The target is a DUF4262 domain-containing protein, with the sequence: MTGIDDFLYRQGEIIDRVGWAVTLVVPSDDDTADTAPFAYTVGLTAHDYPELIIAGLDPATSQALLNDLASRVYDKAEHFRHGQRIGDLIAGYDAVIIDGDPTEQLHPGGAIGRYGPDRVRLQQVVWPDRHGRFPWDTAYGFPSAAQPLIGQP

The starting design is a 92-residue minibinder: MYIEILPEEGEIFIRITKNPDGKFTVTLFLKNGNKIESITSVVSSIDELISYINSVFEEDEEVEVYKYDDDGSEKLITVKAKNVKDVIRKLL

Computed backbone of the complex, before any changes:
Amino acid sequence: MTGIDDFLYRQGEIIDRVGWAVTLVVPSDDDTADTAPFAYTVGLTAHDYPELIIAGLDPATSQALLNDLASRVYDKAEHFRHGQRIGDLIAGYDAVIIDGDPTEQLHPGGAIGRYGPDRVRLQQVVWPDRHGRFPWDTAYGFPSAAQPLIGQP
Amino acid sequence: MYIEILPEEGEIFIRITKNPDGKFTVTLFLKNGNKIESITSVVSSIDELISYINSVFEEDEEVEVYKYDDDGSEKLITVKAKNVKDVIRKLL
Repeated sequence: MTGIDDFLYRQGEIIDRVGWAVTLVVPSDDDTADTAPFAYTVGLTAHDYPELIIAGLDPATSQALLNDLASRVYDKAEHFRHGQRIGDLIAGYDAVIIDGDPTEQLHPGGAIGRYGPDRVRLQQVVWPDRHGRFPWDTAYGFPSAAQPLIGQP
Repeated sequence: MYIEILPEEGEIFIRITKNPDGKFTVTLFLKNGNKIESITSVVSSIDELISYINSVFEEDEEVEVYKYDDDGSEKLITVKAKNVKDVIRKLL
């Protein structure tokens, strides 16, 4: 069994048991350090919901935030709207949900491989800087590459 | 503190952390081109952890076991995967 086969098997086992799996994607040391890490869910597509994606945060934080939101979708049947502000996810801040499409950098390959490109939709969880500003705000405190986006607010 | 188990050859490796509740967080890493992908599971016992490890690596495959803590990293040993259980039981 190849390494990718083992990975896909374990991912499927988590999806079967939990309802979704979170895949983290981190640039390798032998490639560009400027590429933002990201994480996305695999499994919500089976329930006619977009996969959730988050970019630019450390793996542990990304995992925790996606698991929180995915559990709301899966267990509580919550539906996030494009442009919705979420005030109870990140202590002291609002996050914003945006709908969008896969990009070259933000490509949910595991979900597309499992469900097909025509079935997979995406929602991104967009986090603010320490002053509550978002990438589309003029005074946003990070470079634009720090949190690439799948769409527009 | 966490432990990593890496094959001599191959694209997959695992990281293990013992949680305060006595369960184990296990992360499976896949080297995929210019990126590293991962998924994380929680297993309830050391026997389940050993079963997980044995499902990832073939018995006669050589693996390196590393320990990471506040003082840094240390390669502990290179063993055949079938013998990793003895190392894991002593560490955890």

The site consists of a target helix and a neighbouring strand. The binder's fourth strand pairs with that strand, with backbone hydrogen bonds from binder Ile36 and Ser38 to target Val26 and Leu24. Binder side chains also cover the helix face bearing target Phe7, Arg10 and Ile14. All structures here, and all gains, losses and neutral effects, are computed rather than measured. Each step mutates the best design so far and is compared with it.

## Step 1: L28W/E37Y/S38R

Binder Leu28 rests on target Phe7 and Arg10, Glu37 lies against Phe7 and Val25, and Ser38 pairs with Leu24. With L28W/E37Y/S38R in place, predicted binding is far weaker than for the starting design. The complex cannot be modelled reliably. Larger side chains may crowd the interface, although no single mutation can be blamed.

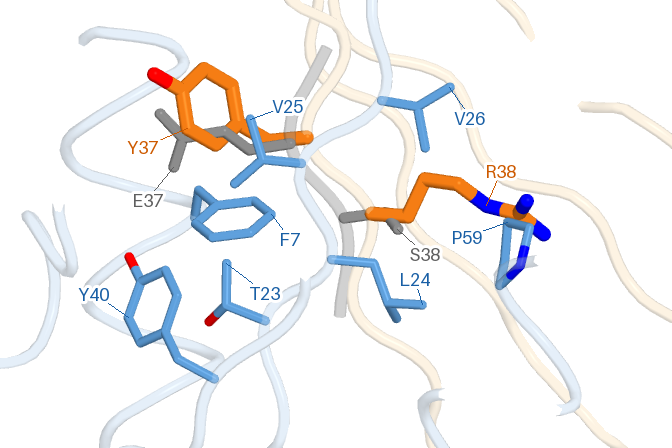
S38R and E37Y near target Phe7, Leu24 and Val25, with old side chains gray, new ones orange and target residues blue. These views use one predicted model apiece and draw its polar contacts as dashes; the text follows the consensus of the predictions, so the two can differ.

## Step 2: N34S/K35L/S55G

Binder Asn34 makes a backbone hydrogen bond with target Ser28, Lys35 touches Val25, and Ser55 hydrogen-bonds to Arg10. With N34S/K35L/S55G, modelled binding holds steady, and the starting design is retained. Ser34 and Ile36 add contact with target Ser28, Leu35 keeps Val25, and Tyr52 gains a hydrogen bond to Arg10. However, Gly55 only grazes Arg10 and Glu37 leaves Phe7, so gains and losses may cancel.

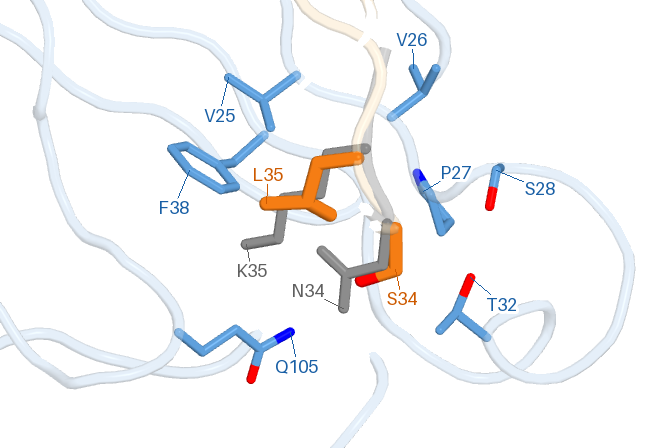
N34S and K35L beside target Val25, Pro27 and Ser28.

## Step 3: E37D

Binder Glu37 spans target Phe7 and Val25. Where E37D is made, predicted affinity falls sharply. Asp37 retains Phe7 but loses Val25. The charge is unchanged, so glutamate's extra methylene probably matters, supplying reach and keeping the carboxylate farther from these nonpolar residues.

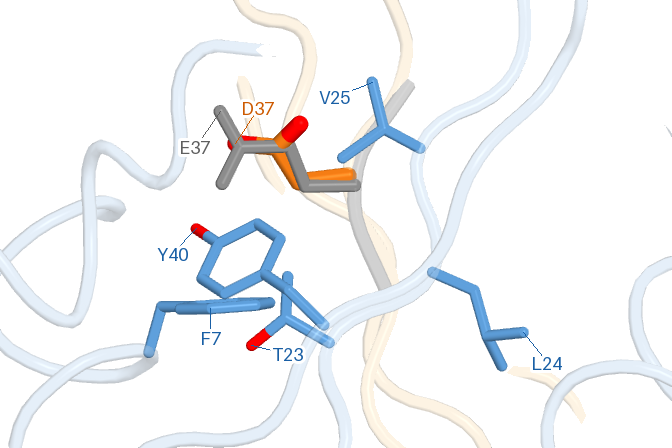
E37D near target Phe7 and Val25.

## Step 4: L30G/N34D/I39V

Binder Leu30 covers target Ile4 and Phe7, Asn34 bonds with Ser28, and Ile39 contacts Phe7, Arg10, Gln11 and Ile14. Following L30G/N34D/I39V, the complex shows severely impaired binding in the prediction. No dependable binding arrangement emerges. Trimming hydrophobic side chains at both ends of the helix face is a plausible cause, though Asp34 may contribute.

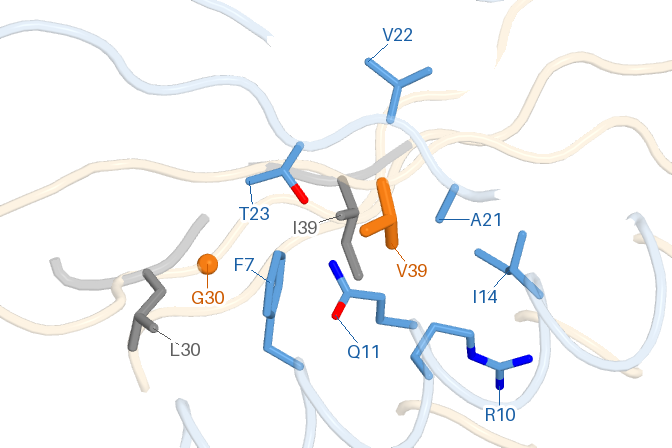
I39V and L30G near target Phe7, Arg10, Gln11 and Ile14.

## Step 5: L30N

Binder Leu30, on the third strand, sits against target Ile4 and Phe7. With L30N in place, computed binding is much weaker than for the best design so far. Asn30 keeps only Phe7, and binder Glu37 loses target Val25. Asparagine is close to leucine in size, which suggests that this patch needs nonpolar surface and poorly accommodates an amide.

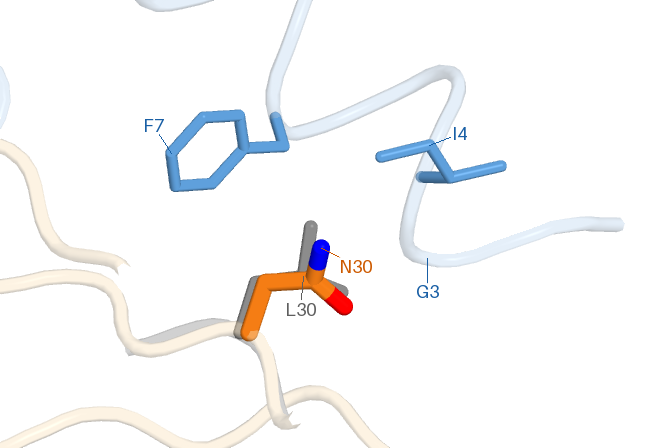
L30N beside target Gly3, Ile4 and Phe7.

## Step 6: I12V/N34S/V56R

Binder Ile12 rests on target Gly3, Asn34 bonds with Ser28, and Val56 scarcely reaches Asp6. With I12V/N34S/V56R, predicted binding weakens. Val12 keeps Gly3, the added Ser28 contacts return, and Arg56 forms a salt bridge with Asp6, but binder Glu37 loses Phe7. The salt bridge may be outweighed by reduced packing, or by placing a positive charge near target Arg10.

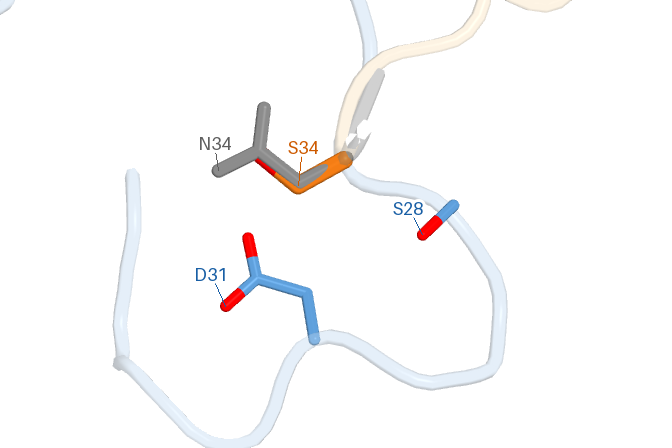
N34S near target Ser28 and Asp31.

## Step 7: L28N/S41P/Y52E

Binder Leu28 contacts target Phe7 and Arg10, Ser41 brushes Ile14, and Tyr52 lies against Arg10. Where L28N/S41P/Y52E is introduced, modelled affinity drops steeply. The binder's placement becomes uncertain. Polar replacements probably strip away packing around target Arg10, while proline, lacking a backbone NH, may distort the binder's fourth strand.

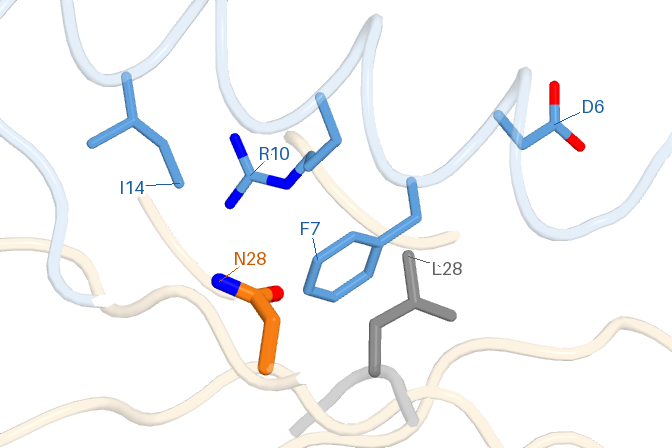
L28N near target Phe7 and Arg10.

## Step 8: I12Q/L30A/N34F

Binder Ile12 touches target Gly3, Leu30 covers Ile4 and Phe7, and Asn34 bonds with Ser28. Following I12Q/L30A/N34F, the complex is predicted to show impaired binding. Gln12 keeps Gly3, Phe34 adds contact with target Ser28, Asp30 and Asp31, and binder Lys31 forms a salt bridge with Asp30. Yet Ala30 loses Ile4, and Leu28 loses Arg10. Extra loop contacts seem unable to replace packing on the helix.

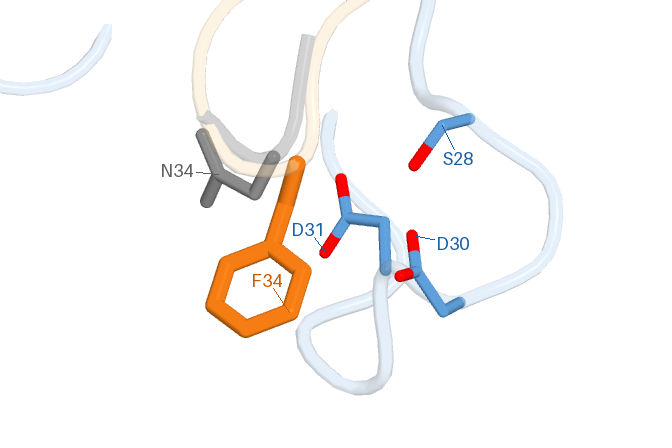
N34F beside target Ser28, Asp30 and Asp31.

## Step 9: S41D

Binder Ser41, on the fourth strand, makes only glancing contact with target Ile14. With S41D in place, predicted binding is stronger, and this variant becomes the best design so far. Asp41 settles against Ile14 and forms a salt bridge with target Arg17. The carboxylate likely extends the interface along the helix without sacrificing existing contacts.

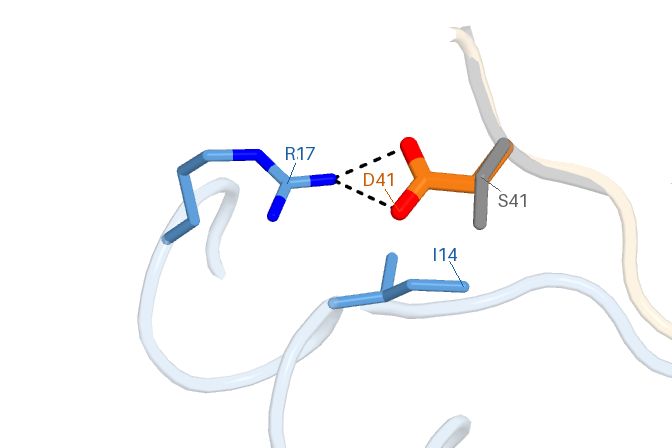
S41D beside target Ile14 and Arg17.

## Step 10: E48A

Glu48, in the binder's first helix, has no persistent contact with the target. With E48A, computed binding is essentially unchanged, and the mutation is not kept. Ala48 makes no lasting contact either, consistent with a position outside the interface.

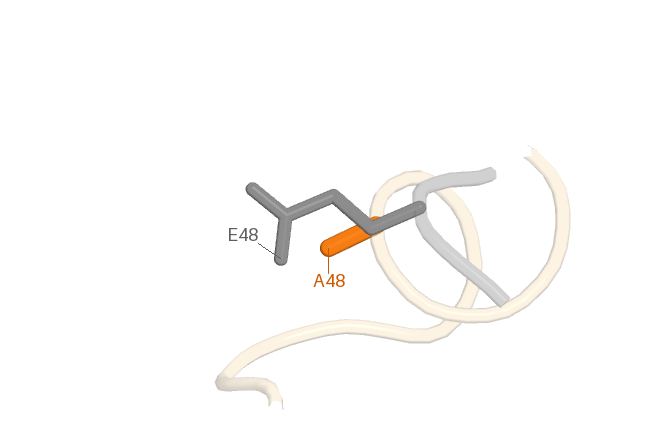
E48A, with no target residue close enough to be drawn.

## Step 11: S38L/I39W/D41G

Binder Ser38 pairs with target Leu24, Ile39 now touches Thr23 as well as the helix face, and Asp41 engages Ile14 and Arg17. Where S38L/I39W/D41G is made, expected affinity falls a long way. No credible complex is obtained. Glycine cannot form the salt bridge, and tryptophan may be too large for the space between the target's helix and strand, but the effects cannot be separated.

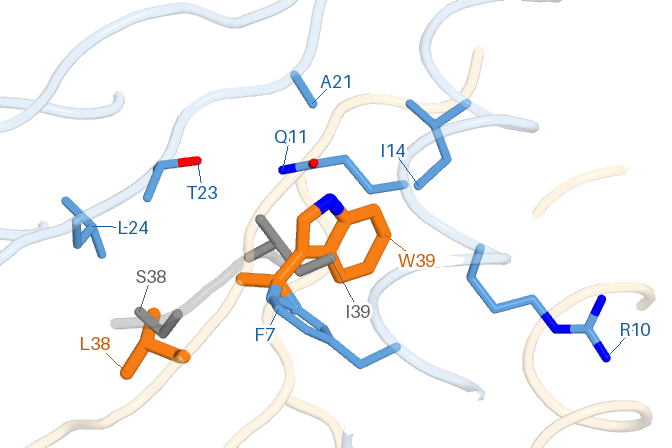
I39W and S38L near target Phe7, Ile14, Thr23 and Leu24.

## Step 12: P7A/N34S/E37P

Binder Pro7 has no steady target contact, Asn34 bonds with target Ser28, and Glu37 spans Phe7 and Val25. Following P7A/N34S/E37P, the modelled complex shows poorer binding. Ala7 stays out of the interface and the Ser28 contacts increase, but Pro37 loses Val25, Leu28 loses Arg10, and Ile39 loses Thr23. Like aspartate, proline probably lacks the necessary reach, and it may also disturb the pairing strand.

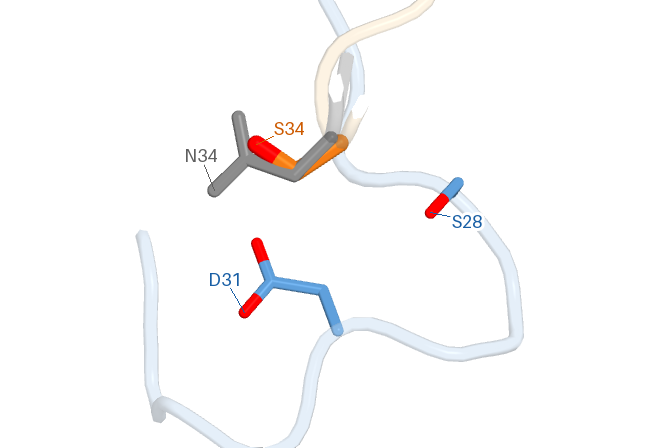
N34S beside target Ser28 and Asp31.

## Step 13: E11D/N34S/E61V

Binder loop residues Glu11 and Glu61 make no lasting target contact, while Asn34 bonds with target Ser28. With E11D/N34S/E61V in place, predicted binding is about the same, so the S41D design stands. Asp11 grazes target Gly3, Val61 remains uninvolved, and Ser34 and Ile36 again add contact with Ser28. Those additions appear to be worth little here.

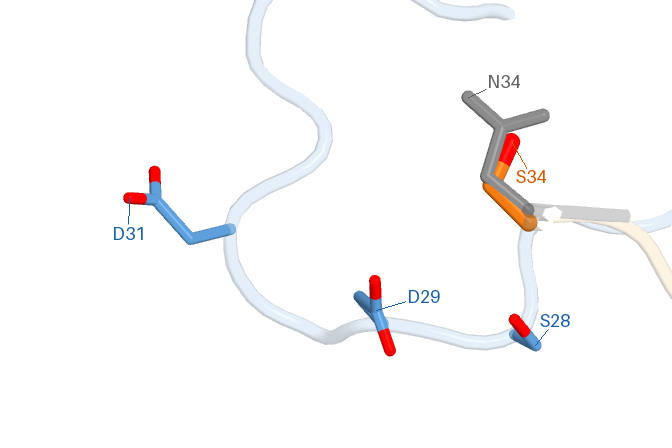
N34S near target Ser28, Asp29 and Asp31.

## Step 14: N34S/K35L/V56F

Binder Asn34 bonds with target Ser28, Lys35 lies on Val25, and Val56 only skims Asp6. With N34S/K35L/V56F, predicted binding improves, and all three mutations are carried forward. Ser34 adds hydrogen bonds to target Ser28 and Asp31, Ile36 touches Ser28, and Leu35 keeps Val25. Phe56 lies against Asp6 and Arg10, where an aromatic ring could suit the arginine's flat, charged group. No variant isolates these mutations, so the gain belongs to the combination.

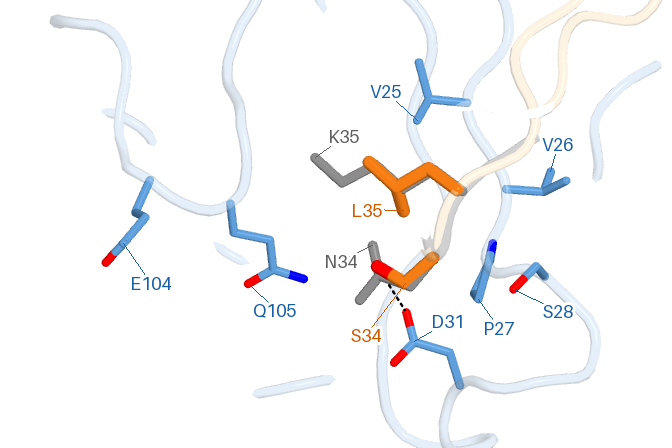
N34S and K35L near target Val25, Ser28 and Asp31.

## Step 15: S55G

Binder Ser55 hydrogen-bonds to target Arg10. Where S55G is made, computed affinity declines. Gly55 loses that bond and merely brushes target Asp6, while binder Glu37 leaves Phe7. Glycine removes the hydroxyl and may loosen the binder's helix. In step 2, the accompanying mutations or the different background may have masked this cost.

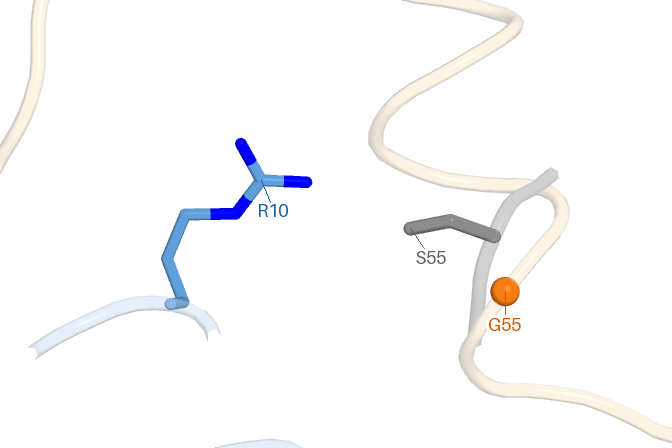
S55G beside target Arg10.

## Step 16: I12M/L28V/S34E

Binder Ile12 rests on target Gly3, Leu28 contacts Phe7 and Arg10, and Ser34 bonds with Ser28 and Asp31. Following I12M/L28V/S34E, the complex shows reduced binding in the prediction, and the mutations are discarded. Met12 only grazes Gly3 and Asp6, Val28 loses Arg10, and Glu34 trades the Asp31 hydrogen bond for a close approach of like charges. Binder Glu37 and Ile39 also lose Val25 and Ile14, respectively. Looser packing and repulsion may both contribute.

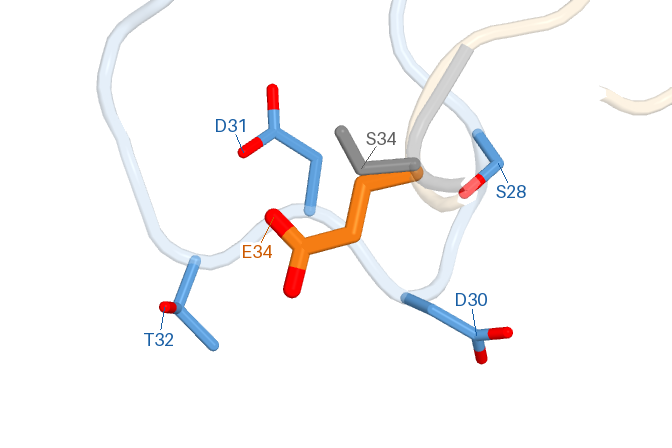
S34E near target Ser28, Asp30 and Asp31.

## The resulting design

The best design overall carries N34S/K35L/S41D/V56F, from steps 9 and 14: MYIEILPEEGEIFIRITKNPDGKFTVTLFLKNGSLIESITDVVSSIDELISYINSFFEEDEEVEVYKYDDDGSEKLITVKAKNVKDVIRKLL

Its interface is modelled with confidence, and it is predicted to bind far better than the starting design.

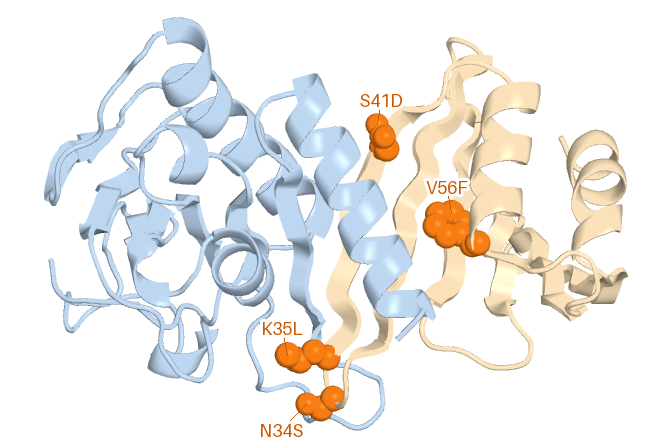
The final complex, with the target pale blue, the binder pale orange and the side chains that differ from the start as orange spheres.

## What the target wants from a binder

The predictions favor an intact strand pairing through binder positions 36 and 38, beside a hydrophobic cover for target Phe7. Leu30 and the long side chain of Glu37 have direct support from single mutations. Leu28, Ile39 and Ile12 also seem best retained, although they change only in combinations.

Around this core, the models favor aspartate at binder position 41 for target Arg17, and serine at 55, alongside Tyr52, for Arg10. Serine at 34, leucine at 35 and phenylalanine at 56 are favored as a set, while position 48 tolerates alanine.

The predictions argue against shortening the core side chains, making the leucines polar, or putting bulky residues or proline in the middle of the pairing strand. Acidic residues at binder position 34, near target Asp30 and Asp31, also look unfavorable. New peripheral contacts do not appear to repay lost packing in the core.